# Designing a minibinder against a Coriobacteriales toxin

Let's begin with a phenylalanine. It sits on a strand of our target, a toxin from Coriobacteriales, among hydrophobic neighbours and with charged residues to either side. Facing it is a helical minibinder of 75 residues. Every structure and effect we will see comes from computation, and none has been measured at the bench.

The target, which may be one domain of the toxin: MVKVHDRVTKRHPELSVAGIRRAWDNRVAMALRETSEQDFYIAIGFDDRGRELEMVSVVEDDGTILIFHAMTPPSKKTLFELGIRGGSR

The starting binder: SIDDEIKGYAEEVKKVEDPKDIKKLIKKVEKVIDRLEAMQKAAKGSSAARRRRIKDNIIYSDYLIVLLDKKLKDN

Co-folded model of the target and the binder:
């Protein structure tokens, strides 16, 4: 199950829950970011209006994927790290 | 440092149980997120490593709010 935390749309009222879920379900790139405290998934996808979203999620204890951070447009660094932005680095 | 401040809040999140204290900690973390966002805006043109650290701190602080909200709703 995929959920969007209420905080995401509260901080980004231009984004919708349905649009974020669509961007996640059709993500064009994703990577696992492992940390000592918590593993996160970072993904890039397009919402229902064609906006490119950067999304961050966590897998909850019950297996739910919770998207708790989203932004548009994605940072250049994330696009580079996920191999979407062209460059030698 | 703000990194140490965030680590301190993360430890408090593990321990906090009383709804009044949870709400207070949410406010503290929200303020640190505001400071991080201001730093992010001011860091345009700074090194990629610095910009990454600020962004990672924002993402992690957002996650602390998620954990606190969950604790508050479970109580």

That phenylalanine is the target's Phe68, which forms a hydrophobic patch with Phe40, Val56, Val58 and Leu66. The binder's third helix lies across it, presenting Ile59, Tyr63 and Val66. On one side, the target's Arg7 and Arg11 meet acidic binder residues. On the other, the binder's Lys55 reaches the target's Glu54. Each variant is made from the best design so far, which we call the baseline, and is compared with it.

## Along the third helix

We start with E37D+D62R, in the second and third helices, and the modelled interface is essentially unchanged. The shorter Asp37 loses the salt bridge to the target's Arg11. Arg62 gives up a bridge to the target's Arg7 and approaches the like-charged Arg11, but still packs on Phe68 and hydrogen-bonds to His69. The binder's Asp69 picks up Arg7, perhaps compensating. The baseline stays.

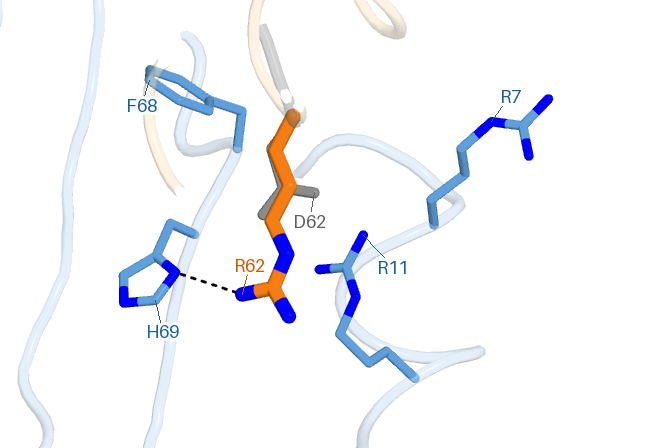
D62R with the target's Arg7, Arg11, Phe68 and His69, showing the old side chain in gray, the new in orange and target residues in blue. Throughout, dashed lines are the polar contacts of just the one model drawn; only those that persist from model to model count as bonds in the text.

I59R, in the middle of the third helix, is predicted to impair binding. Isoleucine packs against the target's Phe40, Val56, Phe68 and His69. Arginine keeps some packing and forms a salt bridge with Glu54, but leaves Phe68 and His69 and brings its charge near Arg33. The new bridge apparently cannot repay those costs, so we keep isoleucine.

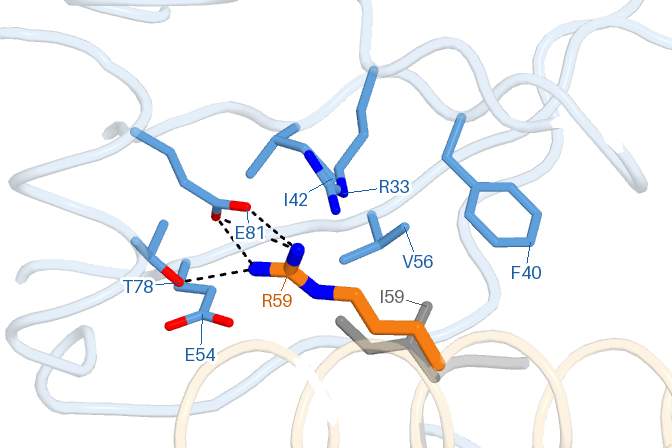
I59R with the target's Arg33, Phe40, Glu54 and Val56.

With A48K, earlier in the same helix, predicted binding holds steady. Alanine has no lasting contact with the target, and lysine only grazes its Arg89. This position seems too peripheral to matter, and the mutation is set aside.

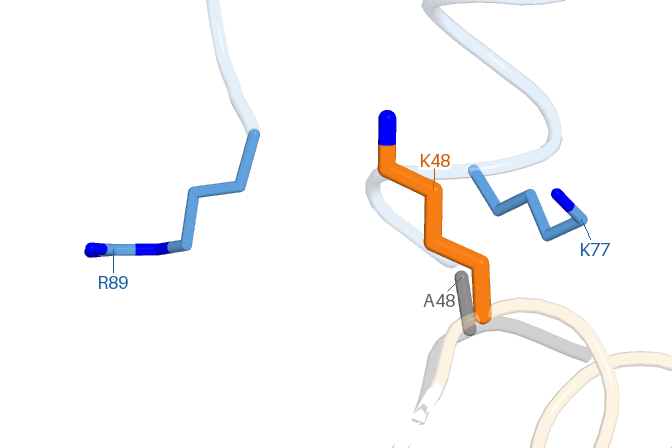
A48K with the target's Lys77 and Arg89.

D62L+Y63F is predicted to destabilize the complex severely. The binder shifts, and both new side chains pack only on the target's Phe68. Gone are Asp62's polar links to Arg7 and His69, along with Tyr63's hydrogen bond to Gln38 and its wider packing. Those polar groups may help position the helix, though we cannot divide the blame. We keep neither mutation.

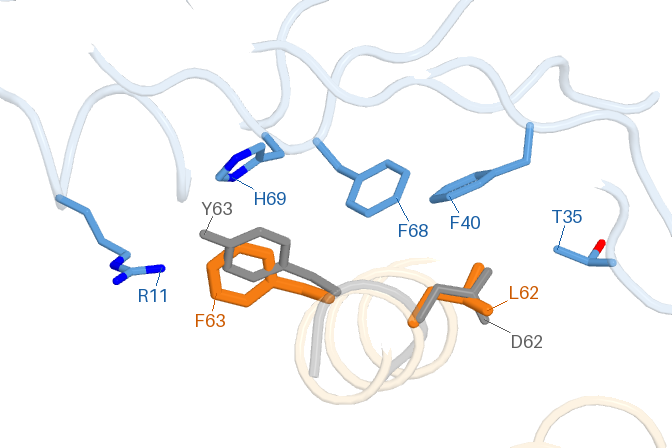
D62L+Y63F, with the old binder laid onto the new pose, near the target's Arg11, Phe40, Phe68 and His69.

## Around the target's arginines

Next comes I65Q, in the third helix, and the modelled interface improves. Glutamine packs against the target's Arg7, as isoleucine does. That arginine now pairs with the binder's Asp69 instead of Glu30 and Asp62. A polar amide may suit this charged edge better, but the contacts alone do not explain the gain. This variant becomes the baseline.

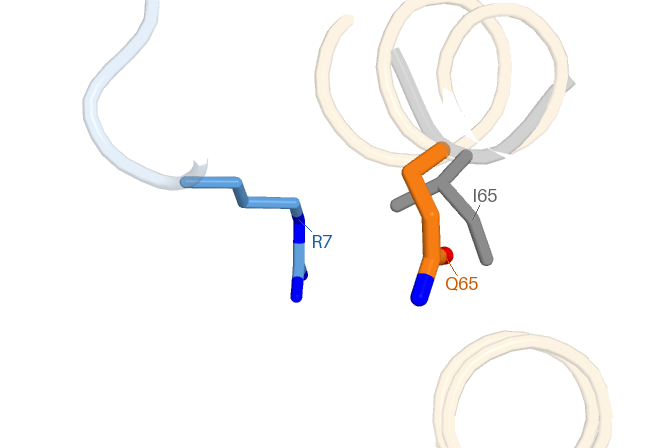
I65Q with the target's Arg7.

I33P, in the second helix, is predicted to diminish binding. Proline still packs on the target's Arg11, and the binder even gains polar contacts with Arg7. The contacts offer no clear cause, but proline lacks a backbone amide hydrogen and may distort the helix. Ile33 stays.

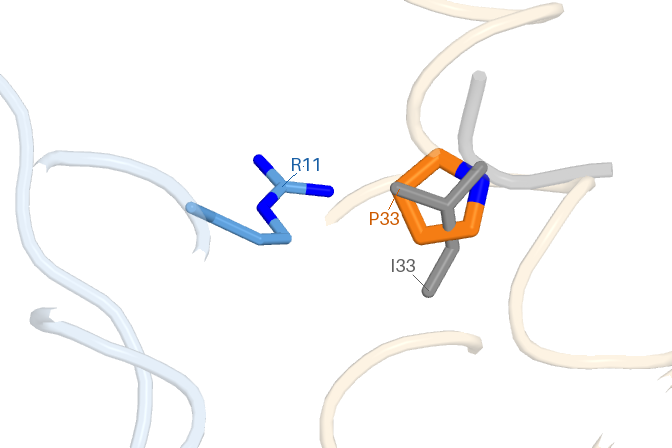
I33P with the target's Arg11.

For K55L+V66L, both in the third helix, the prediction is no real change. Losing Lys55 removes the salt bridge to the target's Glu54 and hydrogen bonds to Ser75 and Thr78, while its replacement packs on Lys77. Leucine at binder position 66 keeps valine's partners, the target's His5, Leu66 and Phe68. A new bridge from the binder's Lys70 to the target's Glu60 may offset the losses. We leave the baseline alone.

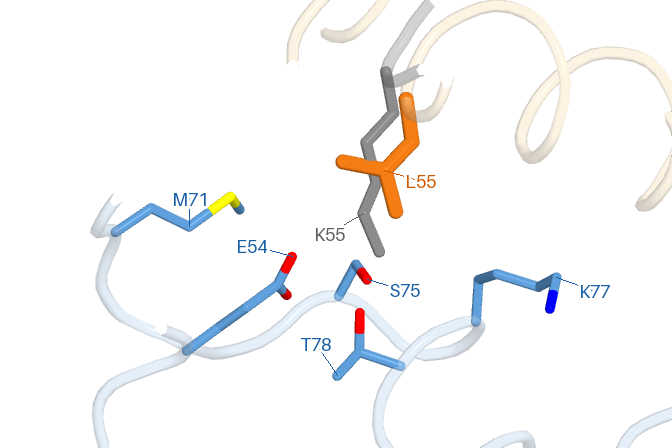
K55L with the target's Glu54, Ser75, Lys77 and Thr78.

I33V+Q65I trims a second-helix side chain and restores the original residue at 65, and the modelled interface deteriorates. The two positions still pack on the target's Arg11 and Arg7, respectively, but the binder's Asp69 loses its bridge to Arg7. Undoing a helpful mutation could account for this, so valine's share is unclear. Both mutations are dropped.

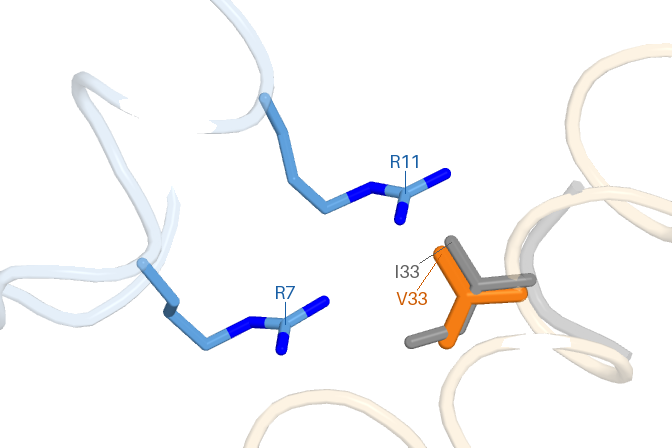
I33V with the target's Arg7 and Arg11.

## The hydrophobic patch and its rim

I33W+I59W puts a tryptophan in each contacting helix, and is predicted to impair binding greatly. Trp33 still lies against the target's Arg11. Trp59 reaches the target's Arg33 and Ile42 but loses Phe68, while the binder's Lys55 loses its hydrogen bonds to Ser75 and Thr78. Either ring may be too bulky to let the helices settle, and we retain neither.

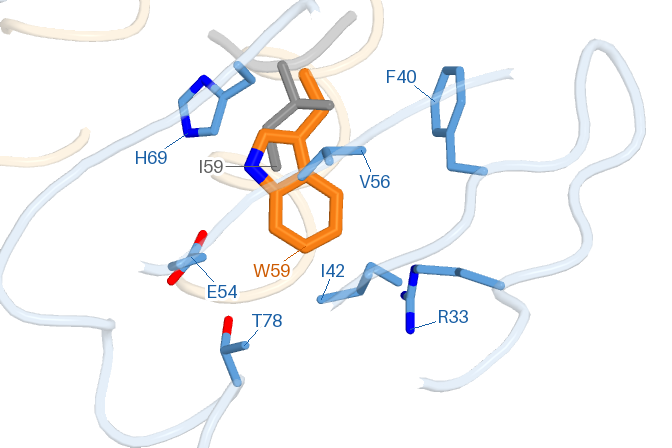
I59W with the target's Arg33, Phe40, Ile42, Val56 and His69.

What about a small side chain? With I59S, the modelled interface deteriorates sharply. Serine touches only the target's His69, abandoning Phe40, Val56 and Phe68. This single mutation suggests that covering the hydrophobic patch is a central job of position 59. The baseline stands.

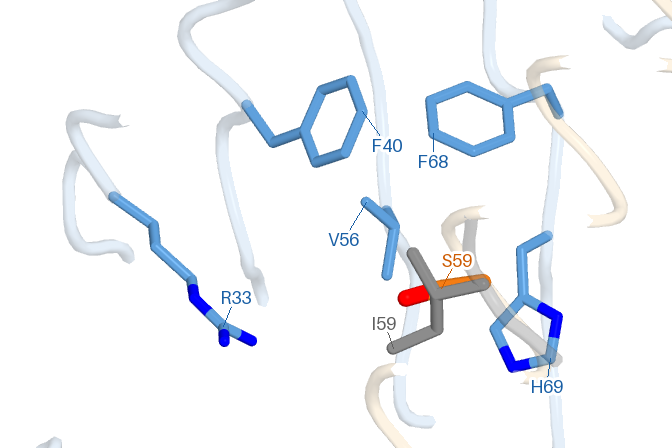
I59S with the target's Phe40, Val56, Phe68 and His69.

I59M, at the same position, leaves predicted binding about where it is. Methionine keeps isoleucine's contacts with the target's Phe40, Val56, Phe68 and His69, although the binder's Lys55 loses its hydrogen bond to Ser75. A flexible nonpolar chain of similar size seems to fill the space equally well. With nothing gained, isoleucine remains.

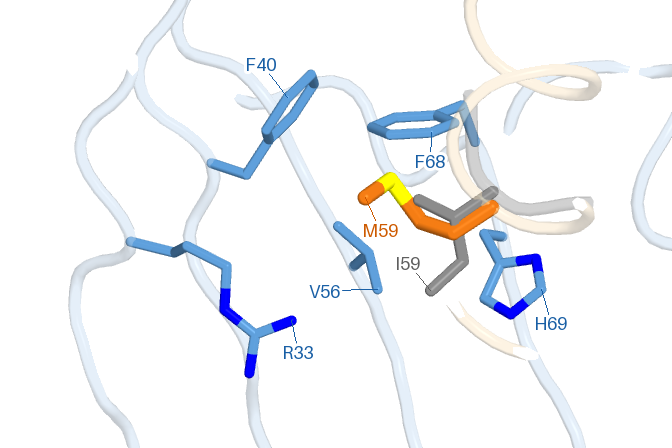
I59M with the target's Phe40, Val56, Phe68 and His69.

K55R+I59S, a helical turn apart, is predicted to diminish binding by a wide margin. Arg55 trades the target's Glu54 for Glu81 and comes close to the like-charged Arg33. Ser59 hydrogen-bonds to that same arginine but again leaves the patch uncovered. Serine alone is enough for a large loss, and these polar contacts do not rescue it. We discard the pair.

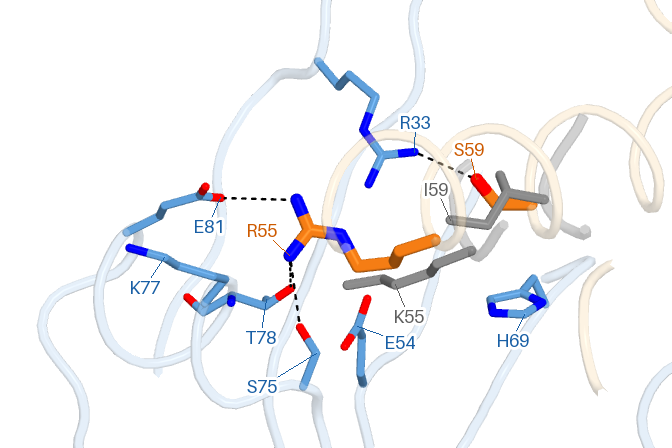
K55R+I59S with the target's Arg33, Glu54, His69 and Glu81.

I33Q+Y63V, spanning the second and third helices, is predicted to destabilize the complex greatly. The binder cannot be placed with confidence, so we have no new contacts to read. In the baseline, Ile33 rests on the target's Arg11, while Tyr63 spans Gln38, Phe40, Val58 and Phe68. Valine is probably too short for that role, but either mutation could contribute, and neither is kept.

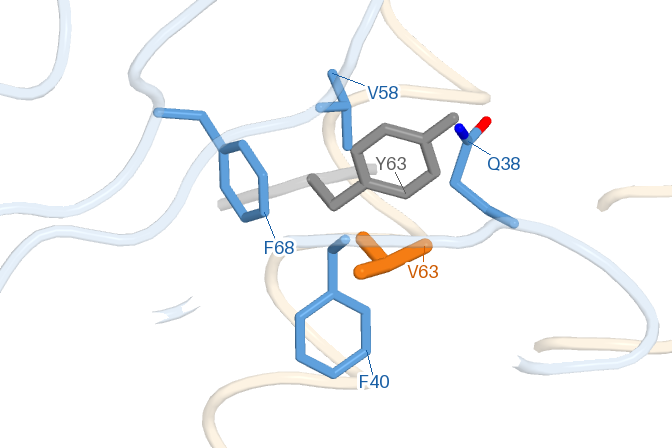
Y63V with the target's Gln38, Phe40, Val58 and Phe68.

## Between Arg11 and the target's strands

With E37F, in the second helix, the modelled interface neither gains nor loses appreciably. The salt bridge to the target's Arg11 gives way to packing against it. Aromatic rings often sit well against arginine, which may explain the even trade. We stay with glutamate.

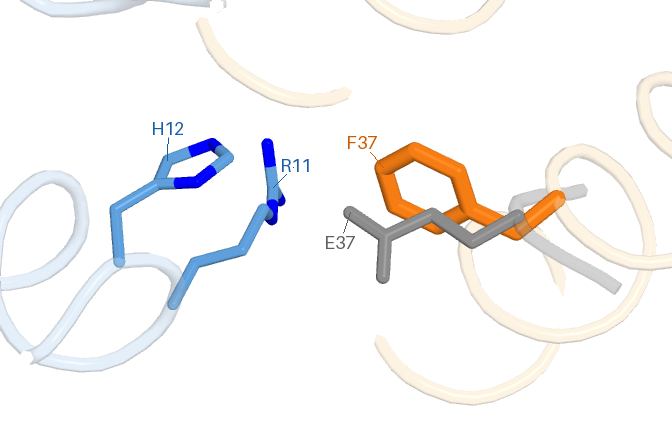
E37F with the target's Arg11 and His12.

One turn earlier, I33A is predicted to impair binding severely. Isoleucine packs on the target's Arg11, whereas alanine hardly reaches it. The binder's Glu30 gains a bridge to Arg7, yet that is not enough. Position 33 apparently needs nonpolar bulk, for this contact and perhaps to brace the binder's own helices. We keep Ile33.

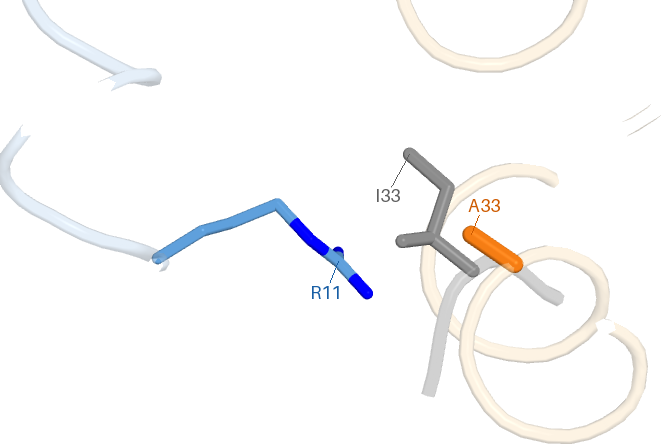
I33A with the target's Arg11.

I58D+I59M, at neighbouring positions in the third helix, is predicted to boost binding. Ile58 only brushes the target's His69, whereas Asp58 forms a salt bridge with Arg11. Met59 preserves the packing on the patch, and the binder's Glu30 regains Arg7. Since I59M alone makes little difference, the aspartate is the likely source of the gain. Both mutations enter the baseline.

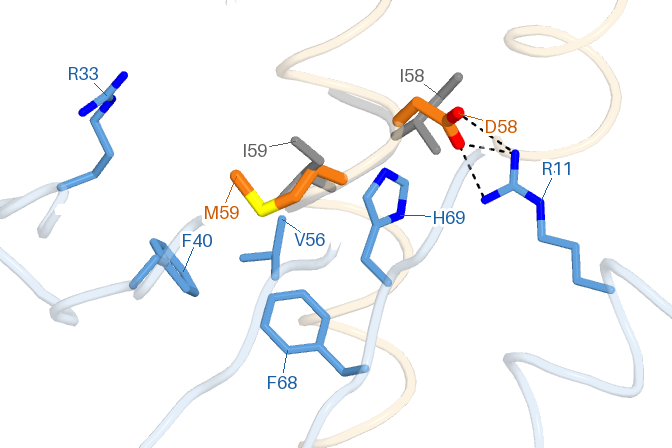
I58D+I59M with the target's Arg11, Phe40, Val56, Phe68 and His69.

For M59N+Y63K, both in the third helix, the modelled interface deteriorates drastically, and no reliable pose emerges. Met59 and Tyr63 together cover the target's Phe40, Val56, Val58 and Phe68. A short amide and a charged amine are probably poor substitutes on so nonpolar a surface. The baseline is unchanged.

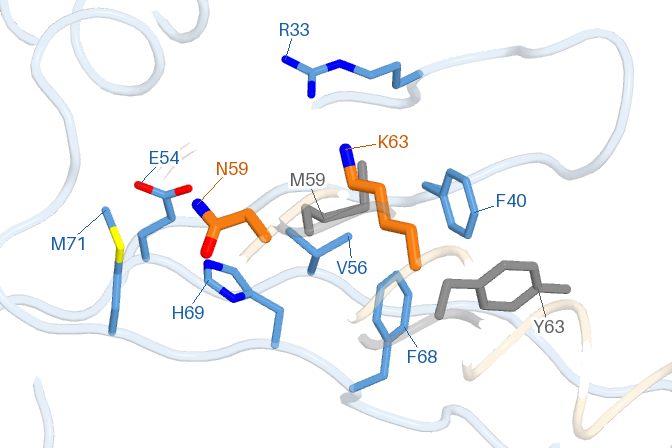
M59N+Y63K with the target's Phe40, Val56, Phe68 and His69.

E37R+M59F, one mutation in each contacting helix, is predicted to diminish binding substantially. Arg37 replaces a salt bridge to the target's Arg11 with like-charge proximity, and the binder's Asp58 loses its bridge too. Phe59 reaches the target's Ile42 but leaves Phe40 and Phe68. Repulsion and poor ring fit are both plausible causes, and we carry neither mutation forward.

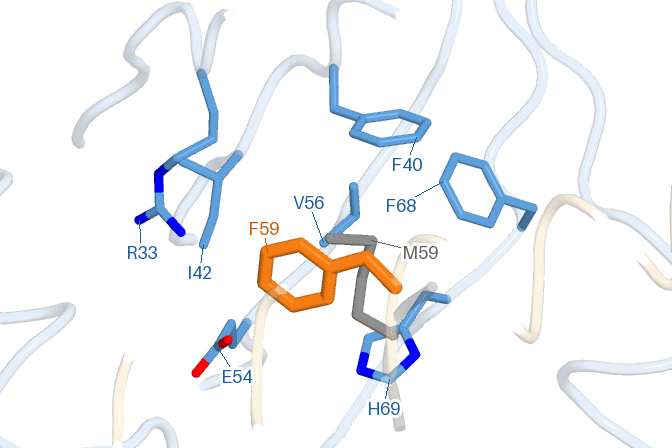
M59F with the target's Phe40, Ile42, Val56 and Phe68.

## What the target asks of a binder

The best design carries I58D+I59M+I65Q. Its interface is modelled with confidence, and it is predicted to bind far better than the starting design.

Its sequence: SIDDEIKGYAEEVKKVEDPKDIKKLIKKVEKVIDRLEAMQKAAKGSSAARRRRIKDNDMYSDYLQVLLDKKLKDN

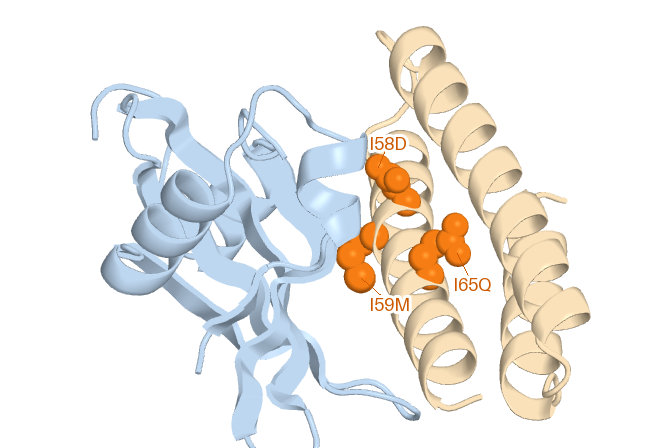
The whole final complex, with the target pale blue, the binder pale orange and side chains that differ from the start as orange spheres.

The predictions favor a nonpolar centre over the target's Phe40, Val56 and Phe68. Binder position 59 does best with isoleucine or methionine. Tyrosine at 63 supplies broad packing and a hydrogen bond to the target's Gln38, though it is only ever replaced alongside another mutation. Valine at 66 extends the cover, and leucine appears tolerable there.

Around the target's Arg7 and Arg11, the predictions favor isoleucine at binder position 33, aspartate at 58 and glutamine at 65, supported by acids at 30, 37, 62 and 69. Individual salt bridges often look exchangeable, including those from binder positions 37 and 55.

The predictions argue against small or charged residues at binder position 59, and against alanine or proline at 33. Judging from paired mutations, it also looks prudent to avoid large rings at 59, the loss of Tyr63, and a positive charge at binder position 37, facing the target's Arg11.